Redesigning a minibinder against a Micrococcaceae cell wall glycosyltransferase

An arginine on one of the target's strands stood out at this site, because the starting binder met it in several ways at once: with an acid against its charge, aromatic rings against its side chain, and a hydrogen bond to its backbone. The target was a cell wall biosynthesis glycosyltransferase from Micrococcaceae, possibly a single domain of it, and the binder was a 64-residue minibinder.

Target sequence: MSPSTPAHDPDLLTQLNRVGFYPALIADVLSEELEGAAPLRHLLHLETHVEHAEVHRHATILVLTAQALVILHVDDHQPEDSSEAVANVSAETVALPRVDSVVVSAIYPRPHEHRPGDGPRELTVGIAWSGGSRLDLGPAGCGDPNCEVDHGMSGQSVREDLVVRISADADGAKHLEHARSFARTLRSATSEAAWNPVAERAEHQPAAQPSGRPTAWLSRGNHR

Starting binder: GSNPGSRSYAKFYKDRNGDPIVDIQAKSEEEMEEYLEALGLKDNAELVSSFRFFRMIFYRFRIR

Predicted starting complex, target first:
């Protein structure tokens, strides 16, 4: 049972205030989505969105709780006939047992000089979950060298996913380490949820003995 | 969109050599080109690398 309060994780509202991205709005929306659940970890990812030939800032906000991953997407724009900006916020809460995978792809510089504890310079985090309401029916097909197993001909729930790319050059080494820490914590939380399929949250840790393997979260890599 | 899944994005920064970079995450090459055109970079972006991850394609361009 690891502590849920990382000592170096920056406060989300402080980050939003620093970049000027509607901290009061996001706090209010997040409070409604969390419904009293404690936020254990978060990741703020800012990018540029292009829609209808216009350029907007976009925020993706991920918040991990004991039971769920909360996903927010926030865009703003100024309607042509208004002097005031409006914000579009979409939110989804994904129960941790529905998270199918957390895939981390990392780029390490100078692999021939790598030392224990050195961290990557880039990180790409993919998160996939099941439970979409749409069914895609079609023949199986695969052209990738690493074929995923979904070659069925029958209808399946649409697998939803989310990908973020973070790099030391673009986002800073501290933000990269925070994203890396977030991904490891999420992966650990999804593994624990799969091991305990009954919704046993914060009460017991039943039958943890079968997995017995110590978690190496502390060795997720070092900053350069 | 109200779909919280993957979205297409661009991110501007300077790399460690001071070169201006744009990274584009897109669902297709056509969408990536729409991004370059909307950003005014169609004639002065040099592709450095690309890769596929999940349902997205990640492009890196050096801006000249």
């Amino acid at each position: 049972m690891s502590p849920s309060t990382p000592a170096h994780d920056p406060d989300l509202l402080t980050q939003l205030n620093r970049v000027g991205f509607y901290p009061a709005l996001i706090a209010d929306v997040l409070s409604e989505e969390l419904e009293g659940a404690a936020p254990l970890r978060h990741l703020l990812h800012l990018e540029t969105h292009v829609e209808h030939a216009e350029v907007h800032r976009h925020a993706t906000i991920l918040v991990l709780t004991a039971q769920a991953l909360v996903i927010l997407h926030v865009d703003d724009h100024q309607p042509e006939d208004s002097s005031e900006a409006v914000a579009n916020v979409s939110a989804e809460t994904v129960a941790l047992p529905r998270v199918d995978s957390v895939v981390v792809s990392a780029i390490y510089p100078r692999p021939h000089e790598h030392r224990p504890g050195d961290g990557p310079r880039e990180l790409t985090v993919g998160i996939a979950w099941s439970g979409g309401s749409r069914l895609d029916l079609g023949p199986a097909g695969c052209g990738d060298p690493n074929c995923e197993v979904d070659h069925g001909m029958s209808g399946q729930s649409v697998r939803e996913d989310l990908v973020v790319r973070i790099s030391a050059d673009a986002d800073g080494a501290k933000h990269l380490e925070h994203a890396r820490s977030f991904a490891r914590t999420l992966r650990s939380a999804t593994s624990e949820a799969a091991w305990n399929p009954v919704a046993e949250r914060a009460e017991h840790q039943p039958a943890a003995q079968p997995s017995g393997r110590p978690t190496a979260w502390l060795s997720r890599g070092n900053h350069r | 969109g109200s779909n919280p899944g993957s979205r297409s994005y661009a991110k501007f920064y300077k790399d460690r050599n001071g070169d201006p970079i744009v990274d584009i995450q897109a669902k297709s090459e056509e969408e990536m080109e729409e991004y370059l055109e909307a950003l005014g970079l169609k004639d002065n972006a040099e592709l450095v690398s690309s890769f596929r991850f999940f349902r997205m394609i990640f492009y890196r361009f050096r801006i000249r």

All structures, and all verdicts on whether binding rose, fell or held, were computed rather than measured. Each step mutated the binder, starting from the best design so far. Mutations always came in groups, so any explanation resting on one of them is an inference.

1. The mutations phenylalanine 12 to tyrosine and tyrosine 13 to isoleucine gave a variant predicted to fall far short of the starting design. On the binder's first strand, Tyr13 had rested against the target's Asp169 and Ala170, while Phe12 only grazed the target's Thr48. The variant could not be placed reliably, so its contacts were unknown. A short, branched isoleucine may have failed to cover the helical surface that the flat ring had reached. Neither mutation was kept.

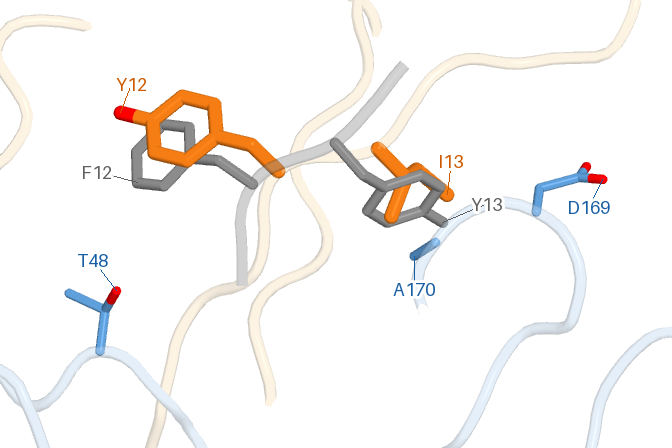
Tyrosine 13 to isoleucine and phenylalanine 12 to tyrosine, with old side chains in gray, new ones in orange, and the target's Thr48, Asp169 and Ala170 in blue. Each close-up shows one of several predicted models, with close polar atoms joined by dashes; some don't hold up in repeat predictions, and the text doesn't count them.

2. Next to the starting design, the variant with proline 4 to phenylalanine and arginine 16 to glutamate was predicted to bind about equally well. The binder's Phe4, in a loop, kept a backbone hydrogen bond to the target's His73 and extended its packing from target Glu92 to Ser90 and Ala91. Binder Arg16 had sat near the target's Arg110 and Arg121. Glutamate made a salt bridge with the latter but lay close to the target's Asp169, perhaps trading one repulsion for another. The starting design was retained.

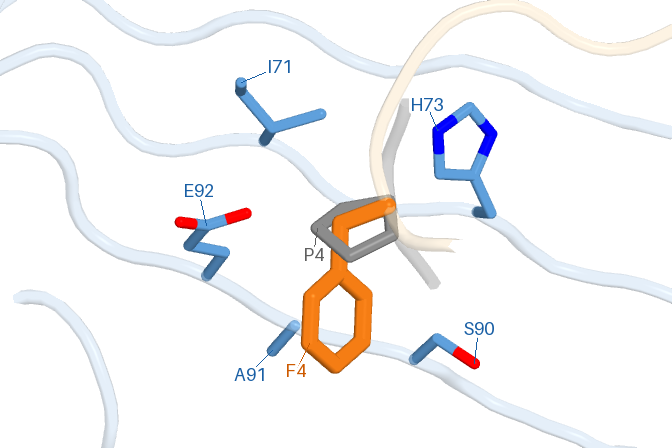
Proline 4 to phenylalanine, with the target's His73, Ser90, Ala91 and Glu92.

3. Taken as a pair, proline 4 to asparagine and phenylalanine 58 to leucine were expected to bind the target more tightly than the starting design. The binder's Asn4 gave up proline's contacts with target His73 and Glu92 and formed no lasting replacements. Leu58, on the binder's fourth strand, lay against the target's Val163 and Arg165 as the ring had. Elsewhere, binder Tyr9, Gln25 and Tyr35 gained packing against target His45, Val163 and His49, respectively. A freer loop or a smaller hydrophobic side chain may have let the surfaces settle together. Both mutations were carried forward.

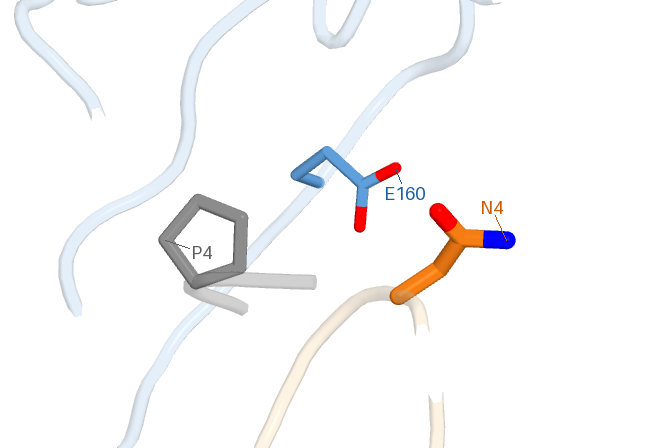
Proline 4 to asparagine near the target's Glu160, with the old binder laid onto the new pose.

4. With phenylalanine 12 to proline, lysine 14 to arginine and phenylalanine 54 to methionine, modelled binding was better than for the best design so far. Binder positions 12 and 14 remained at the fringe of the interface. The binder's Met54, in a loop, kept contact with the target's Val103, Gly126, Asp161 and Val163 but no longer reached Ile127 or Ala128. Binder Arg7 gained contacts with target His49 and His73, while binder Asp23 lost its salt bridge to target Arg165. Flexible methionine may have fitted the strand surface more comfortably despite covering less of it. All three mutations were carried forward.

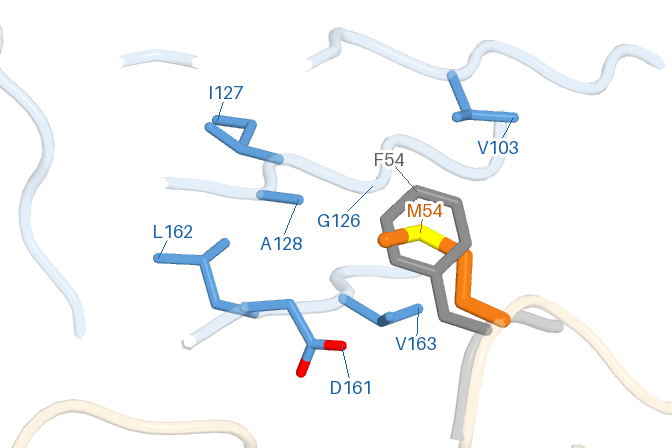
Phenylalanine 54 to methionine, with the target's Val103, Gly126, Ile127, Ala128, Asp161 and Val163.

5. Glycine 5 to lysine with arginine 16 to tyrosine seemed to hurt predicted binding. The binder's Lys5 formed a salt bridge with target Glu160, which glycine had hardly reached. However, binder Arg16 had by now paired with target Asp169, and tyrosine offered that acid only packing. The new bridge may not have repaid the loss of the old one, or the loop may have needed glycine's flexibility. The pair was dropped.

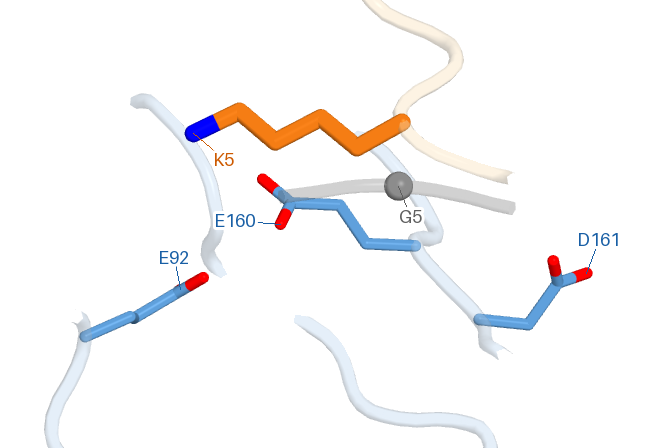
Glycine 5 to lysine, with the target's Glu92, Glu160 and Asp161.

6. The set of aspartate 23 to lysine, arginine 55 to glutamate and arginine 60 to glutamine was predicted to underperform the best design so far by a wide margin. The binder's Arg55 and Arg60 had formed salt bridges with the target's Asp161 and Glu122, and binder Asp23 had lain near target Arg165. No dependable complex emerged for the variant. Removing both bridges while putting like charges near target Asp161 and Arg165 probably spoiled the electrostatic match. The set was discarded.

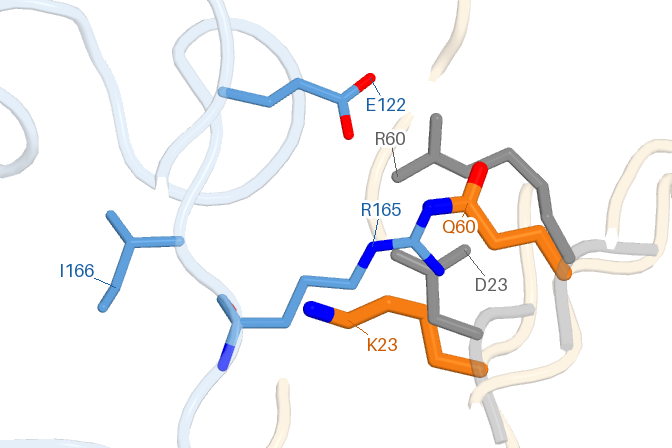
Aspartate 23 to lysine and arginine 60 to glutamine, laid onto the earlier pose beside the target's Glu122, Arg165 and Ile166.

7. Beside the best design so far, the variant with serine 8 to threonine and serine 49 to aspartate was computed to bind worse. Binder position 8 only brushed the target's His49 in both designs, and binder position 49 held no stable contact in either. Nearby, binder Arg7 lost contacts with target His49 and His73, and binder Tyr9 shifted from target His45 to His58. The mutated residues' own contacts did not explain the decline, and neither mutation was kept.

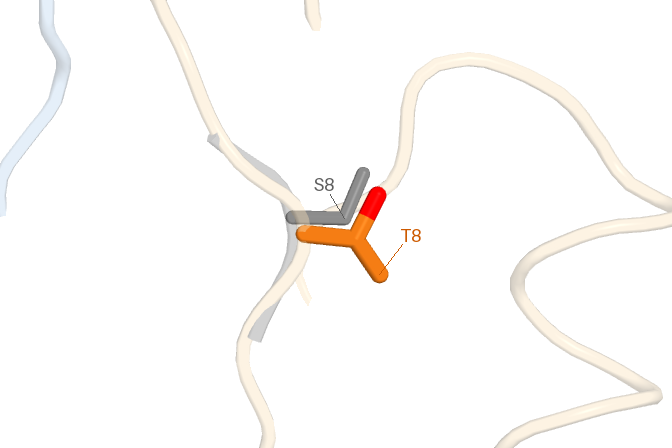
Serine 8 to threonine, with no target residue close enough to be drawn.

8. Taken together, arginine 7 to glutamine and tyrosine 59 to glutamate were expected to make binding far weaker. The binder's Arg7 had stretched from its loop across the target's His49, His58 and His73, hydrogen bonding to the last, whereas binder Tyr59 had scarcely met target Arg165. The variant's position on the target was uncertain. Glutamine is shorter and lacks arginine's broad guanidinium group, so it may have been unable to span the histidines. Both mutations were set aside.

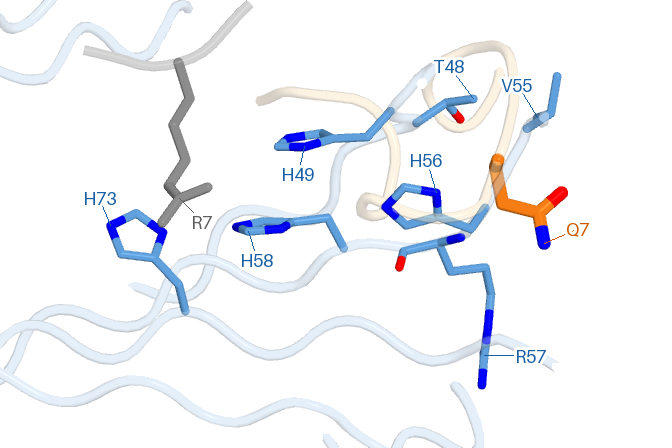
Arginine 7 to glutamine, laid onto the earlier pose among the target's His49, His58 and His73.

9. Once aspartate 15 to isoleucine and leucine 39 to serine were made, predicted binding was much poorer. The binder's Ile15 lost the contact that aspartate had made with target Asp169. On the binder's helix, Leu39 had leaned on target Val55, but serine only skimmed the target's stretch from Val50 to Ala53. The whole binder shifted, and its Ser6 lost its hydrogen bonds to target Asp161. Losing a hydrophobic anchor may have allowed that movement. The variant was dropped.

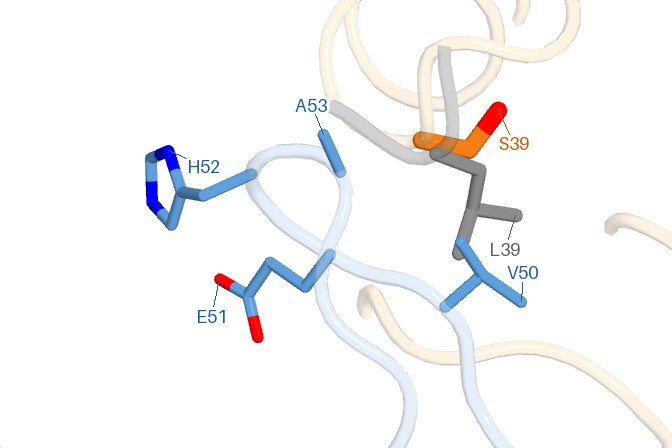
Leucine 39 to serine near the target's Val50, Glu51, His52 and Ala53, with the old binder laid onto the new pose.

10. Tyrosine 13 to phenylalanine, arginine 14 to lysine and arginine 55 to proline appeared to hurt computed binding severely. No trustworthy arrangement of the complex was found. The binder's Tyr13, which had lain against target Asp169 and Ala170, lost only its hydroxyl, and position 14 returned to its starting residue. Proline was perhaps the likeliest cause, since it could not keep the salt bridge to target Asp161 and would constrain the loop beside binder Met54. None of the three was kept.

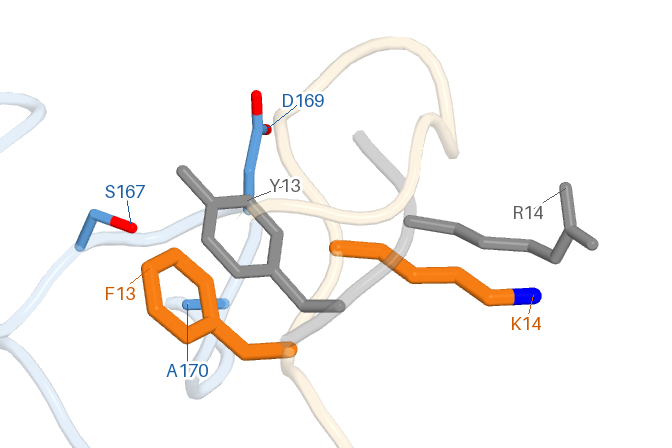
Tyrosine 13 to phenylalanine and arginine 14 to lysine, laid onto the earlier pose beside the target's Ser167, Asp169 and Ala170.

11. The combination of proline 12 to leucine, leucine 39 to proline and phenylalanine 53 to tryptophan stood far below the best design so far in predicted binding. The binder's Leu12 gained a backbone hydrogen bond with target Thr48 and packing against Val50. Binder Trp53 covered much the same patch as phenylalanine, apart from target Val125. Binder Pro39, however, lost the contact with target Val55, and proline tends to disrupt helices. That cost, or tryptophan's bulk, may have outweighed the new contacts. The set was discarded.

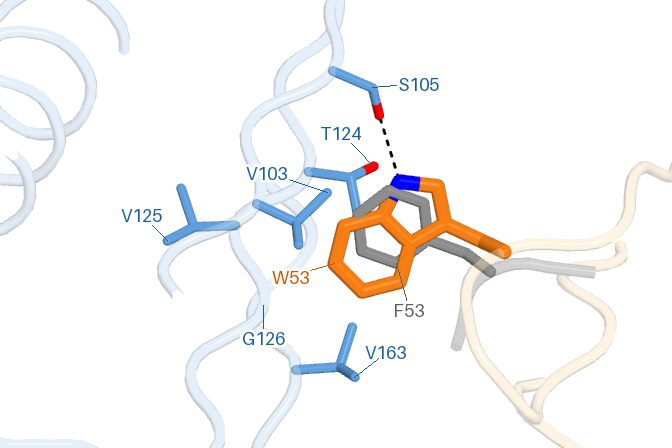
Phenylalanine 53 to tryptophan, with the target's Val103, Ser105, Thr124, Val125, Gly126 and Val163.

12. Compared with the best design so far, the variant with phenylalanine 53 to leucine and methionine 54 to alanine was modelled to bind far worse. Phe53, on the binder's third strand, had covered the target's Val103, Ser105, Thr124, Val125, Gly126 and Val163, of which leucine reached only Thr124. Binder Ala54 kept only target Asp161. Shrinking both side chains probably left this largely nonpolar surface poorly covered, especially over target Gly126, which has no side chain to fill the gap. Neither mutation was retained.

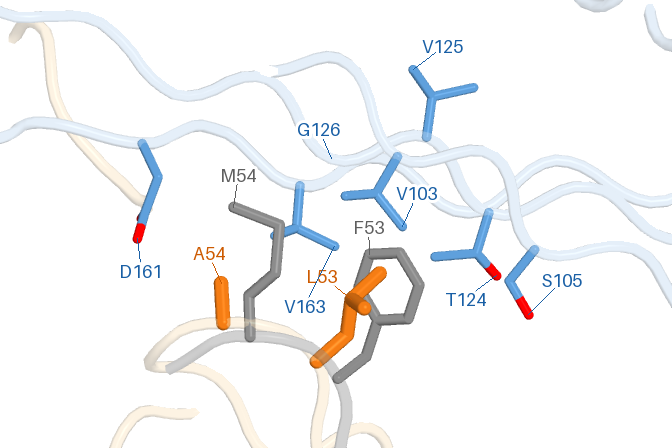
Phenylalanine 53 to leucine and methionine 54 to alanine, with the target's Val103, Thr124, Gly126, Asp161 and Val163.

13. As a group, serine 2 to aspartate, isoleucine 21 to methionine and alanine 26 to valine were expected to leave binding about as tight as before. These binder positions, one in the opening loop and two on the second strand, made no persistent contact with the target before or after mutation, which probably explained the tolerance. The best design so far stayed unchanged.

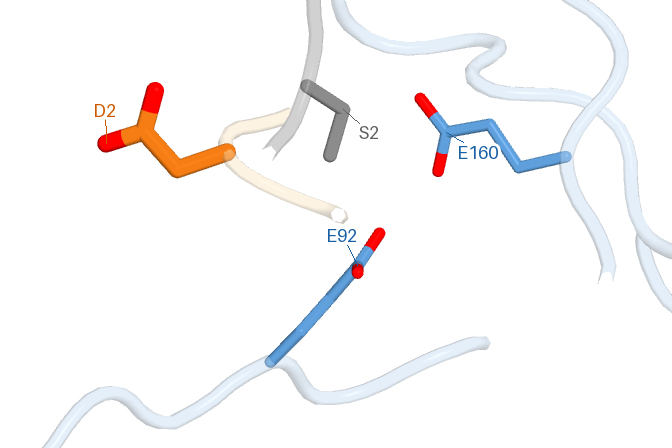
Serine 2 to aspartate, with the target's Glu92 and Glu160.

14. With arginine 14 to histidine and phenylalanine 53 to tyrosine, binding was predicted to be poorer. Binder position 14 stayed at the edge of target Asp169. The binder's Tyr53 made hydrogen bonds to the target's Ser105 and the backbone of Val103 and Thr124, but it stopped packing against Val125 and Gly126. Binder Met54 also lost target Val103. A buried hydroxyl must shed its water, and the new bonds may not have repaid both that cost and the lost packing. The pair was dropped.

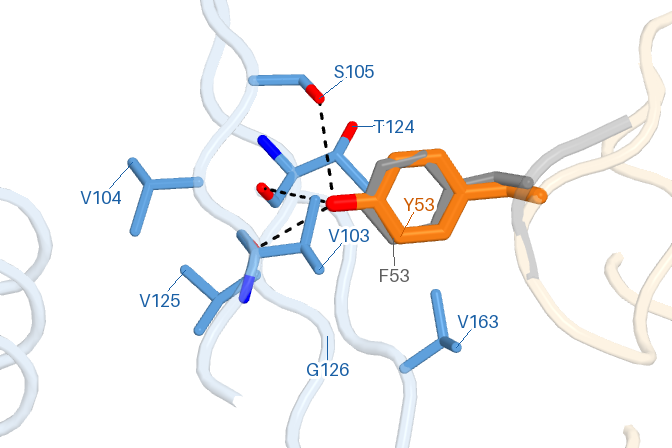
Phenylalanine 53 to tyrosine, with the target's Val103, Ser105, Thr124, Val125 and Gly126.

15. Proline 12 to serine with leucine 58 to tyrosine seemed to do great harm to modelled binding. Binder position 12 lost only a glancing contact with target Thr48. The binder's Tyr58 touched target Val163 as well as Arg165, but binder Gln25 lost its packing against that valine, and binder Phe53 lost target Val125. A ring here may have crowded its neighbours, in keeping with the gain in step 3, when leucine replaced phenylalanine. Neither mutation was kept.

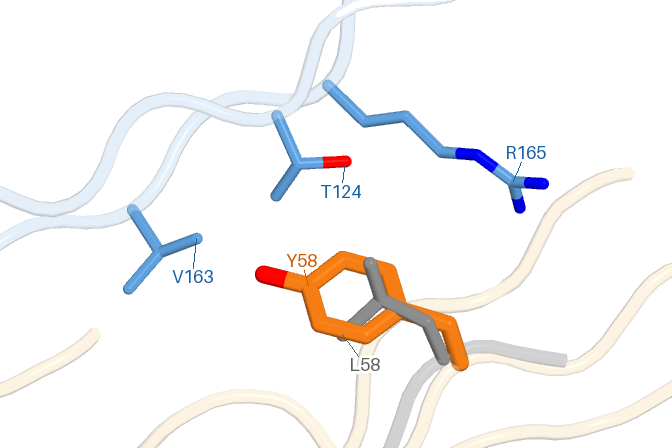
Leucine 58 to tyrosine, with the target's Thr124, Val163 and Arg165.

16. The pairing of leucine 39 to serine and leucine 58 to glutamine was computed to trail the best design so far by a long way. The binder's Ser39 no longer reached target Val55, while binder Gln58 still lay against target Arg165. Binder Asp23 regained its salt bridge to that arginine, but binder Arg7 let go of target His73. As in steps 9 and 11, a large decline accompanied the loss of binder Leu39, suggesting that its small hydrophobic contact mattered. The variant was set aside.

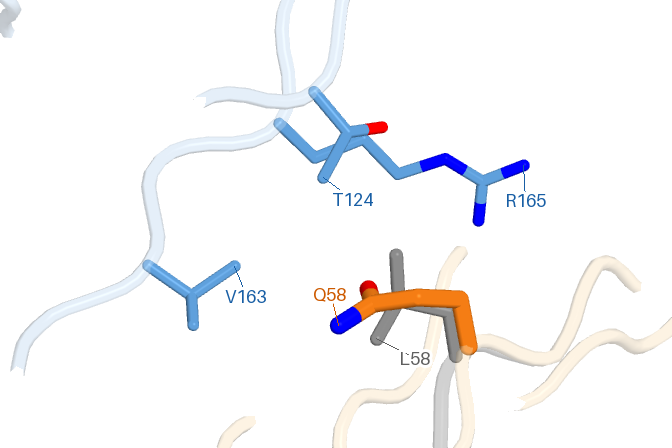
Leucine 58 to glutamine, with the target's Thr124, Val163 and Arg165.

17. Next to the best design so far, the variant with phenylalanine 53 to leucine and arginine 60 to lysine was predicted to bind worse. The binder's Lys60 preserved the salt bridge with target Glu122, but binder Leu53 reached only the target's Val103 and Thr124, and binder Phe51 lost target Arg165. Reduced coverage of the strands was again a plausible cause. The decline was milder than in step 12, perhaps because binder Met54 remained. Neither mutation was adopted.

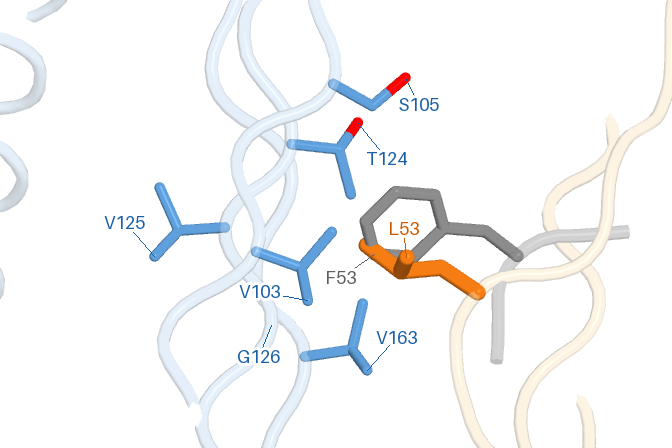
Phenylalanine 53 to leucine, with the target's Val103, Ser105, Thr124, Val125, Gly126 and Val163.

The best design overall came from step 4 and was predicted to bind far better than the start. It carried proline 4 to asparagine, phenylalanine 12 to proline, lysine 14 to arginine, phenylalanine 54 to methionine and phenylalanine 58 to leucine.

Final binder: GSNNGSRSYAKPYRDRNGDPIVDIQAKSEEEMEEYLEALGLKDNAELVSSFRFMRMILYRFRIR

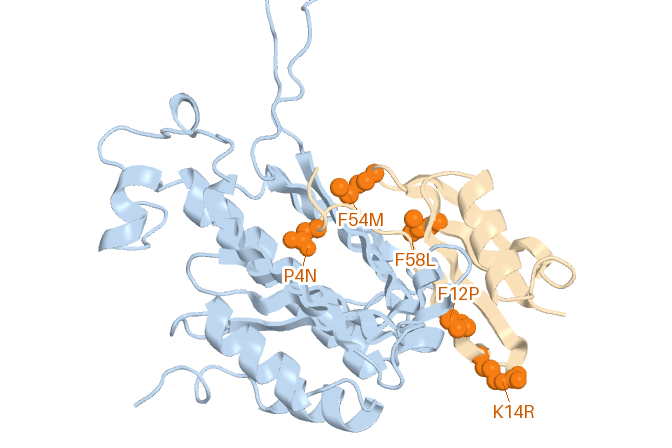
The final complex, with the target in pale blue, the binder in pale orange, and side chains that differ from the start as orange spheres.

For this target, the predictions favored well-fitted hydrophobic side chains. The binder did best with phenylalanine at 53 and methionine at 54 over the target's Val103, Gly126 and Val163, leucine at 58 against target Arg165, and leucine at 39 against target Val55. Around these, they favored binder Arg7 among the target's histidines, binder Tyr13 against target Asp169 and Ala170, and positive charges at binder positions 16, 55 and 60 facing target Asp169, Asp161 and Glu122. Backbone hydrogen bonds from binder Ser6 and Ala10 to target Asp161 and Thr48 were present in both the starting and final designs.

Although no mutation was tested alone, the predictions argued against shrinking, enlarging or hydroxylating the binder's Phe53, putting serine or proline at 39, placing a ring at 58, or removing the charges that met the target's acids. Added hydrogen bonds and salt bridges did not raise predicted binding in variants that also gave up this hydrophobic fit.